# A minibinder against a Bacillaceae NifU N-terminal domain protein

The surface covered by the binder comprised the target's N-terminal residues, the helix that follows them, and a nearby stretch running from a strand through a loop into another helix. It presented aromatic and sulfur-containing side chains along with polar and acidic ones. The target was the NIF system FeS cluster assembly NifU N-terminal domain-containing protein from Bacillaceae, and the sequence used may represent one domain of it.

Target sequence: MFNDTICEHFMNPRNIGELENPDYVVEIGNPICGDTVHMFLKVQERKITDVSYRAYGCSTSIATASIVSEVIKGKTFDDLKLITRDEVTEWLDELEPAQYHCIDIGLSILKQCSSPTQKSLKKKDFLVEGEGASQ

The starting design was a helical minibinder of 69 residues: MSKYQREVFEAQYVFGVRLFLVNMALFKAAREGGMSKAEAERRFDAFEAENSREFQEYLQSPEFKAKIN

The two are predicted to dock like this:
């Protein structure tokens, strides 16, 4: 069963949507089971000033992206690199073992959003749109 | 997002809401002593499996097919 934190963020997702003019569009996951997250970031002076996302796949991707999107607002790319697995685990509250992949989704979002090599592109489709990637 | 992807996402969200509403009801029942934690978990797992099956059946239904045409 899912905890109250995951339920709240699924039922009331924060920052869901797209930014019109993002500085970065970050893609997380190339999911075997259809999970994909696109993070849309605006950046000023190396600080993330605006965040939105779209998630495709299971309910936990929506909730995890909602939680992470709130945490990364106002942080620098270097700040994101300092966030630990234990911190992400704490944000997601008490998870059942079958739900531990949420921690990995959260860590993947942080890693991809912290890369200084990430490009500002509008990505409606993957270049590799392998058979299910665009679903 | 394609029309197909949009309709699949909408369905996933609707079935997700169903699952999370059941989750919250079972959590409450177990916390208030109307049901054991083990029984609540068993009922949740049974509903999750059924909810997933119904979602897949919906994707094959005439109703869904009409939405993507």
């Amino acid at each position: 069963m899912f905890n109250d934190t995951i339920c709240e963020h699924f039922m009331n997702p924060r920052n869901i949507g797209e930014l019109e003019n993002p500085d970065y569009v970050v893609e997380i996951g190339n999911p075997i089971c259809g999970d994909t997250v696109h993070m849309f970031l605006k950046v000023q002076e190396r600080k993330i000033t605006d965040v939105s996302y779209r998630a495709y796949g299971c309910s936990t991707s929506i909730a995890t992206a909602s939680i992470v999107s709130e945490v990364i607002k106002g942080k620098t790319f270097d700040d994101l690199k300092l966030i630990t697995r234990d911190e992400v685990t704490e944000w997601l509250d008490e998870l059942e073992p079958a739900q531990y992949h949420c921690i990995d989704i959260g860590l993947s979002i942080l890693k991809q959003c912290s890369s200084p090599t990430q490009k500002s592109l509008k990505k409606k489709d993957f270049l590799v749109e392998g058979e299910g990637a665009s679903q | 997002m394609s029309k197909y992807q949009r309709e699949v996402f909408e369905a996933q969200y609707v079935f997700g809401v169903r699952l999370f509403l059941v989750n919250m009801a079972l959590f409450k029942a177990a916390r208030e002593g109307g049901m054991s934690k083990a029984e609540a978990e068993r009922r949740f797992d049974a509903f999750e499996a059924e909810n997933s099956r119904e979602f897949q059946e919906y994707l094959q239904s005439p109703e869904f097919k009409a939405k993507i045409n």

All structures were computed, and each outcome reflects a prediction about the interface, not a measurement of affinity. Every variant was made from and compared with the template, meaning the best design up to that point. The starting design could not be placed reliably on the target, so its contacts were unknown.

1. The mutation F to W at position 20, in the binder's first helix, underperformed in silico. Neither design had a dependable binding geometry, so no contact could account for the cost of the larger ring.

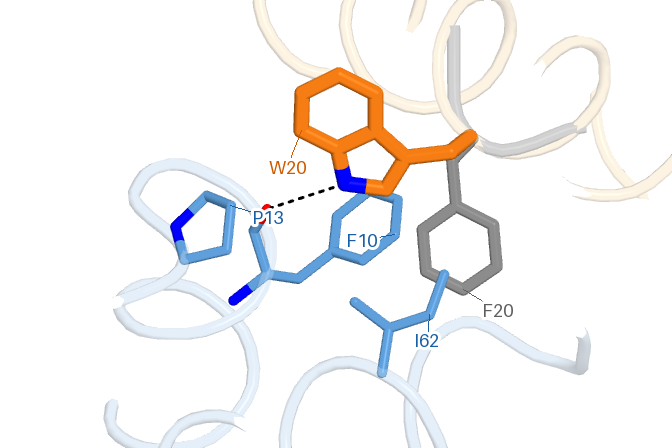
F to W at position 20 near target F10, P13 and I62, with the template overlaid on the variant, the old side chain gray, the new one orange and target residues blue. In every panel, a dashed line is a polar contact in that particular model; only those that persist from model to model count as bonds in the text.

2. Changing R to K at position 31, in the first helix, was predicted to be harmless but no help, and the template was retained. The exchange preserved the positive charge and left the binder's placement unresolved.

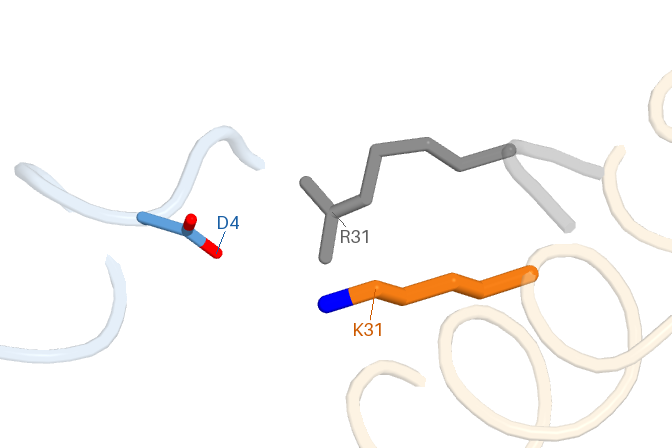
R to K at position 31, shown with target D4.

3. The variant with F to V at position 44, in the second helix, was inferior by the score. No trustworthy contacts were available. Valine offers less nonpolar surface than phenylalanine and is less suited to helices, and either property could have mattered.

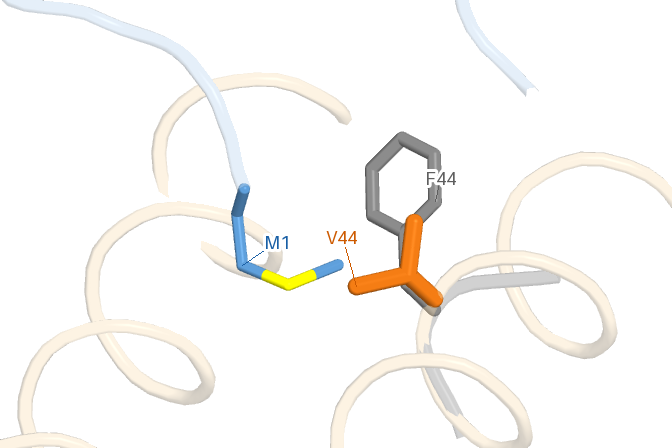
F to V at position 44 near target M1, with the binders overlaid.

4. A to L at position 40, one turn earlier in the second helix, was expected to reduce affinity. The larger side chain may have lacked room, although the modelled complex was too uncertain to show this.

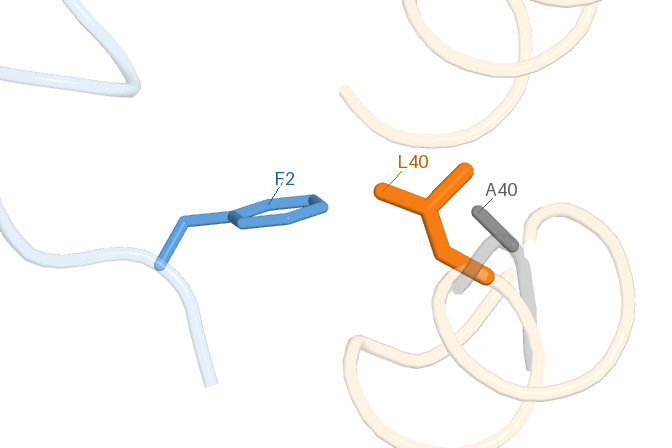
A to L at position 40 near target F2, with the binders overlaid.

5. A to M at position 40 underperformed in silico, again without a reliable placement. Since flexible methionine and branched leucine were both disfavored, the position plausibly suited a small residue.

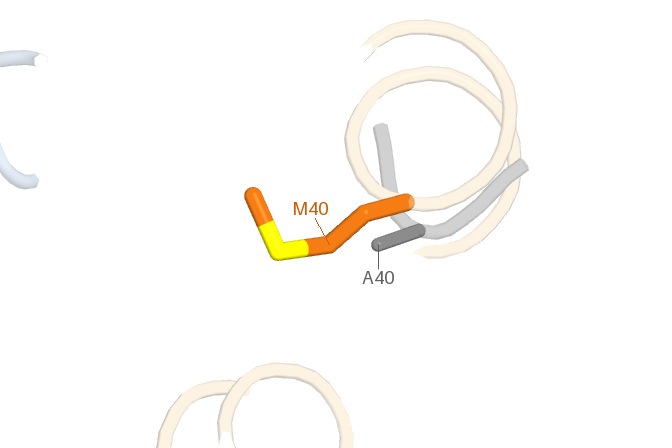
A to M at position 40, with the binders overlaid and no target residue near enough to draw.

6. F to D at position 20 was predicted to be harmful. A short, charged side chain replaced a nonpolar ring in the first helix, but the geometry remained too doubtful to assign a cause.

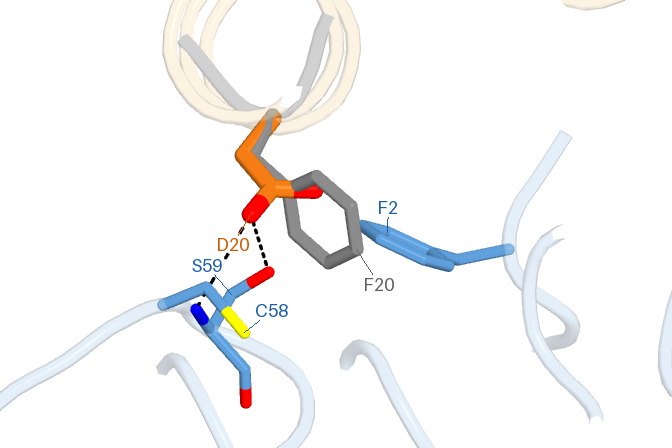
F to D at position 20 near target F2, C58 and S59, with the binders overlaid.

7. With F to Q at position 44, the variant was inferior by the score, and the starting design remained the template. Contacts could not be assigned. Glutamine is comfortable in helices, so the loss of the large nonpolar ring was the simplest explanation covering both this result and that for valine.

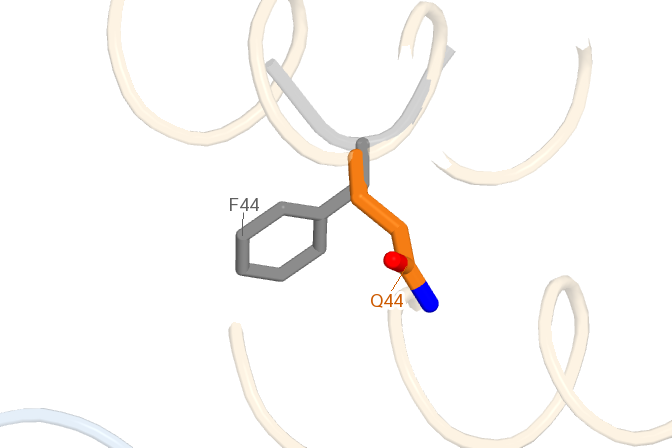
F to Q at position 44, with the binders overlaid and no target residue near enough to draw.

8. Two mutations, F to M at position 27 and E to R at position 41, were together predicted to strengthen binding greatly. The binder now adopted a well-defined placement. Its M27, in the first helix, grazed target M1, F2 and D4, while its R41, in the second, lay against target M1 and formed a salt bridge with target E96. Reversing the charge may have turned repulsion from E96 into attraction, and methionine may have fitted more easily than a rigid ring, but neither mutation was tested alone. This variant became the template.

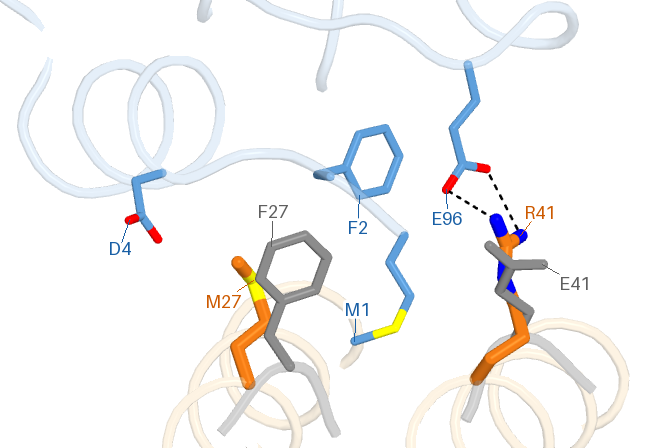
F to M at position 27 and E to R at position 41, shown with target M1, F2, D4 and E96.

9. Q to Y at position 12, in the first helix, was expected to reduce affinity. The glutamine had rested on target G57, and the tyrosine reached both G57 and C58 in the same loop. The added contact did not explain the loss, though a bulky ring may have been awkward so close to the loop's backbone.

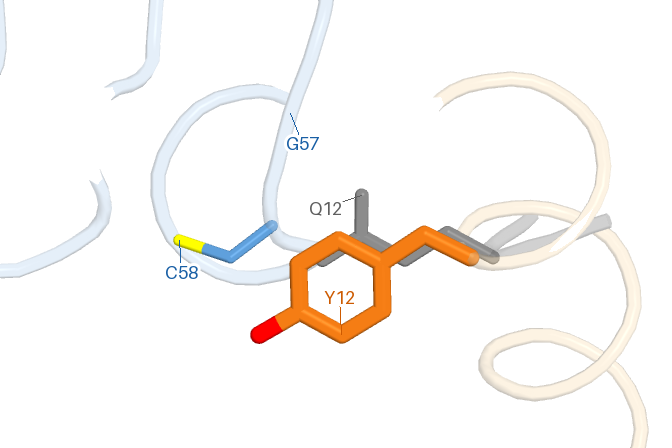
Q to Y at position 12, shown with target G57 and C58.

10. F to W at position 20, now made in the doubly mutated template, was far inferior by the score. The phenylalanine had nestled among target F2, I6, C7, F10 and S59, whereas the tryptophan variant could no longer be positioned with confidence. This largely nonpolar pocket was probably too tight for a fused double ring.

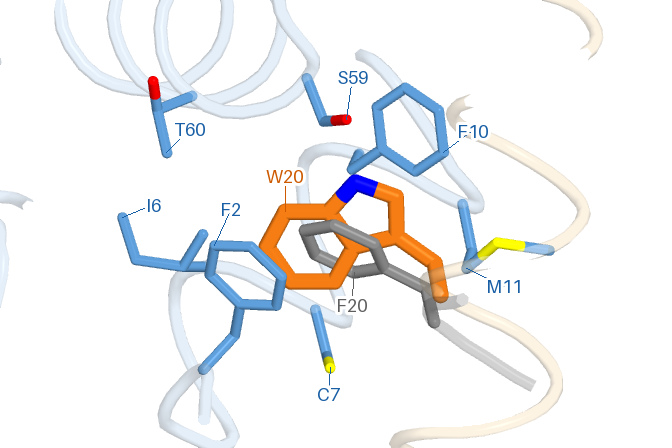
F to W at position 20, shown with target F2, I6, C7, F10, M11, S59 and T60.

11. F to V at position 9, early in the first helix, was predicted to weaken binding. Phenylalanine had covered target Y56 and G57, but valine reached only Y56. Glycine leaves its backbone open to a broad, flat neighbor, and valine was presumably too short to take advantage of it.

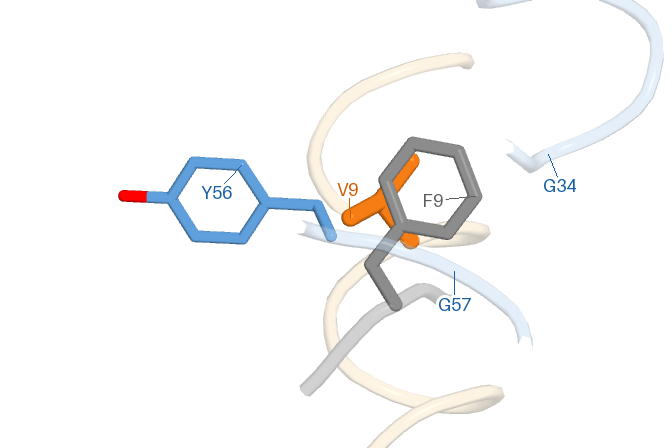
F to V at position 9, shown with target G34, Y56 and G57.

12. The variant carrying L to M at position 19, in the first helix, underperformed in silico. Leucine had leaned on target F2, while methionine made no consistent contact with the target. Both are nonpolar, which suggested that leucine's branched shape mattered.

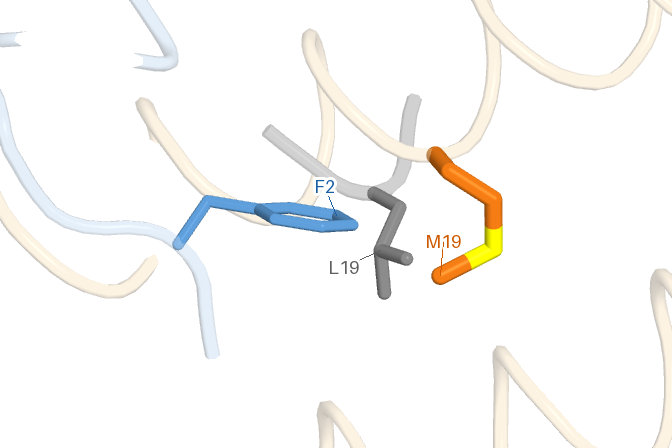
L to M at position 19, shown with target F2.

13. F to Q at position 9 was expected to reduce affinity sharply. Glutamine kept the contact with target Y56, lost that with G57, and both touched and hydrogen-bonded to target R54. The new bond apparently could not compensate for the ring, perhaps because polar groups must give up bonds to water in order to pair. Both valine and glutamine had thus forfeited the G57 contact.

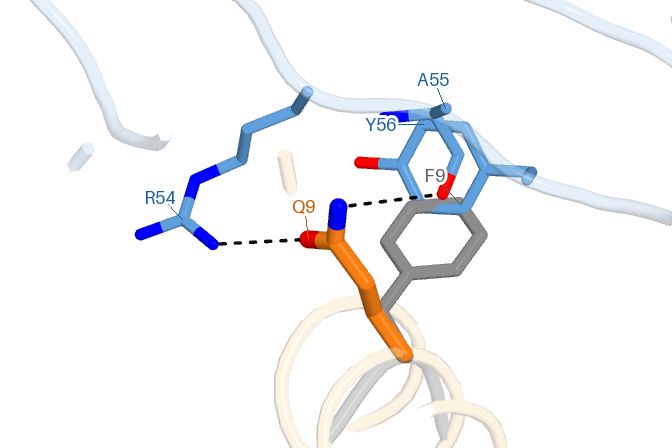
F to Q at position 9 near target R54, A55 and Y56, with the binders overlaid.

14. K to Q at position 3, near the start of the first helix, was predicted to be harmful. Neither side chain engaged the target in a lasting way, so the contacts offered no explanation.

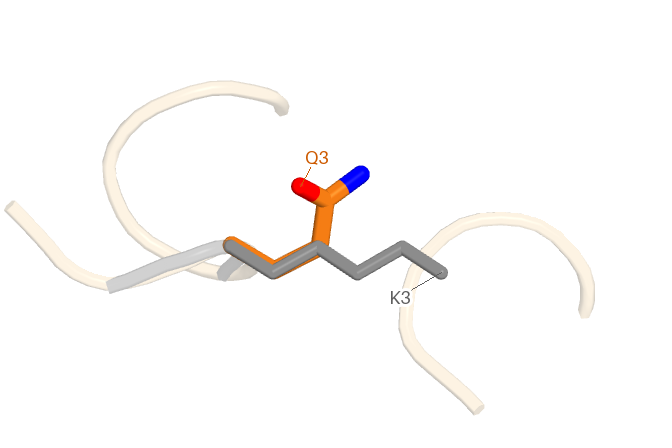
K to Q at position 3, with the binders overlaid and no target residue near enough to draw.

15. L to K at position 21, in the first helix, outperformed the template in silico and was carried forward. Both side chains lay against target M11, and elsewhere binder N23 lost its contact with target M1, so the contacts did not account for the gain. Lysine may have suited a partly exposed site, with its hydrocarbon stem against the methionine and its charged tip in water.

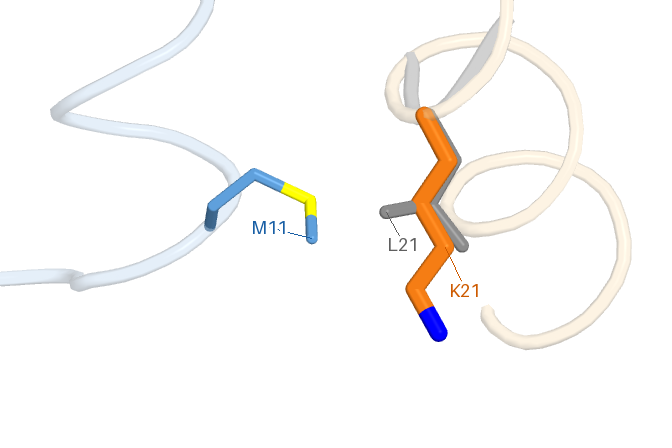
L to K at position 21, shown with target M11.

16. Combining A to R at position 40 with F to D at position 44 was predicted to weaken binding severely. In the template, binder A40 had only brushed target M1, while binder F44 had pressed against target M1 and F2. The variant had no reliable placement. Crowding at one position and a charge in place of a ring at the other were both plausible causes, in line with the earlier single mutations, but their effects could not be separated.

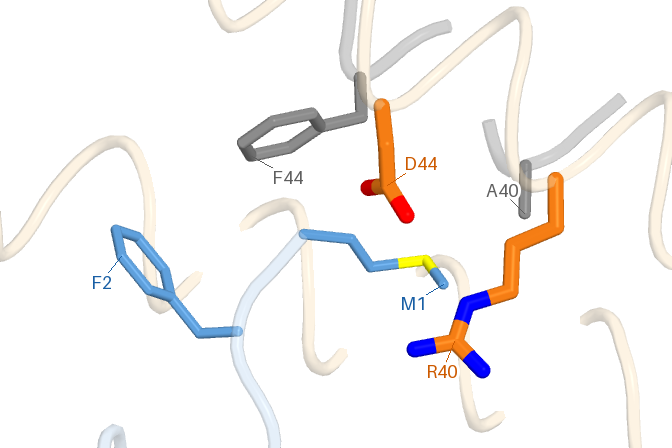
A to R at position 40 and F to D at position 44, shown with target M1 and F2.

17. The variant with M to F at position 1 and Y to I at position 13 was far inferior by the score. In the binder's N-terminal loop, the new phenylalanine kept methionine's contact with target Y56 and added target H38. In the first helix, tyrosine had rested against target F10, whereas isoleucine only skimmed F10 and I62. Binder F9 also exchanged target G57 for A55 and I62. Looser packing at F10 or the altered seating of F9 may have contributed, but neither mutation could be blamed individually.

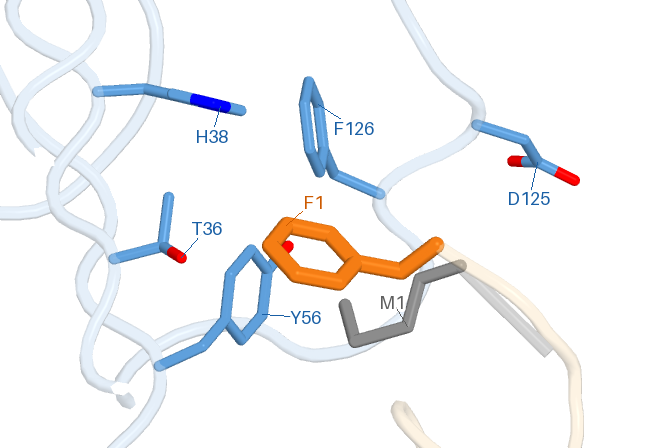
M to F at position 1, shown with target T36, H38, Y56, D125 and F126.

18. L to V at position 19 together with M to R at position 27, both in the first helix, underperformed in silico. In this template the leucine made only glancing contact with target F2, as did the valine replacing it. Arginine preserved the contact that methionine now made with target N3 and added a salt bridge to target D4. The contacts did not explain the decline, but they showed that a variant could gain an ion pair and still lose ground.

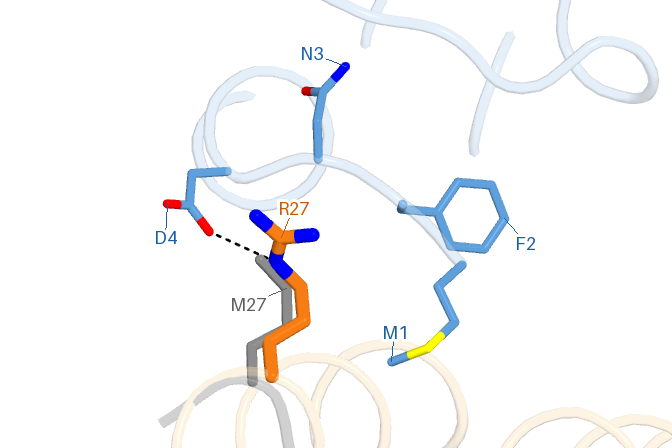
M to R at position 27, shown with target M1, F2, N3 and D4.

19. F to I at position 20 was expected to enhance affinity, and the variant became the template. Isoleucine retained contacts with target F2, C7, F10, M11 and S59, giving up only I6. Elsewhere, binder L19 settled against target F2 and binder N23 regained target M1, while binder M27 lost target N3. A smaller side chain that was still nonpolar may have let the helix seat more closely, an interpretation consistent with the poorer results for bulky tryptophan and charged aspartate.

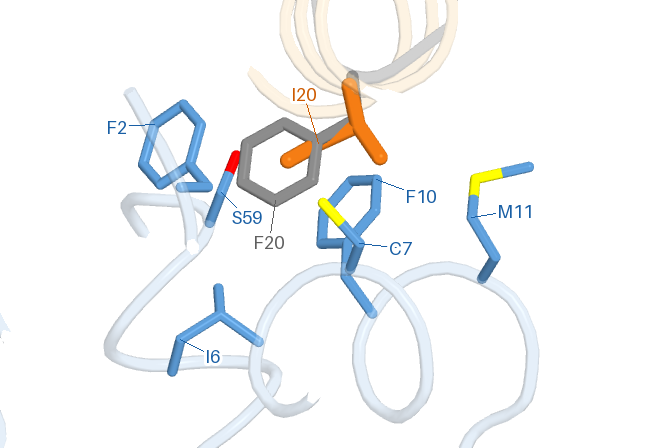
F to I at position 20, shown with target F2, I6, C7, F10, M11 and S59.

Variant 19 was the best design overall. It carried F to I at position 20, L to K at position 21, F to M at position 27 and E to R at position 41. It was far superior to the starting design by the score, and its interface was modelled with confidence.

Final sequence: MSKYQREVFEAQYVFGVRLIKVNMALMKAAREGGMSKAEARRRFDAFEAENSREFQEYLQSPEFKAKIN

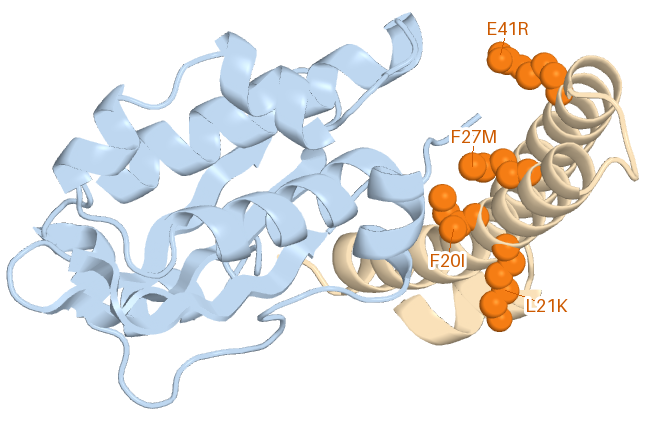
The whole final complex, with the target pale blue, the binder pale orange and the side chains that differ from the start as orange spheres.

The predictions favored a binder that laid a mostly nonpolar helical face across the target's N-terminal region. At its center, position 20 did best with a medium-sized aliphatic side chain, which fitted among target F2, C7, F10, M11 and S59. Phenylalanine was preferred at binder position 9, over target Y56 and G57, and at position 44, over target M1 and F2. Leucine suited position 19 beside target F2, glutamine position 12 beside target G57, and lysine position 21 beside target M11. Methionine at position 27 and arginine at position 41 were favored as a pair, with the arginine bridging to target E96.

Other binder residues completed the modelled interface, although their individual contributions were not established. Binder Y13 and V17 covered target F10, binder M24 met target C7, and binder M1 rested on target Y56. Binder N23 hydrogen-bonded to the backbone of target F2, and binder R31 paired with target D4.

The predictions argued against tryptophan or aspartate at position 20, removing the rings at positions 9 and 44, enlarging the alanine at position 40, and placing tyrosine at position 12. They favored preserving a well-fitted nonpolar center with complementary charges around it, and did not reliably reward additional contacts for their own sake.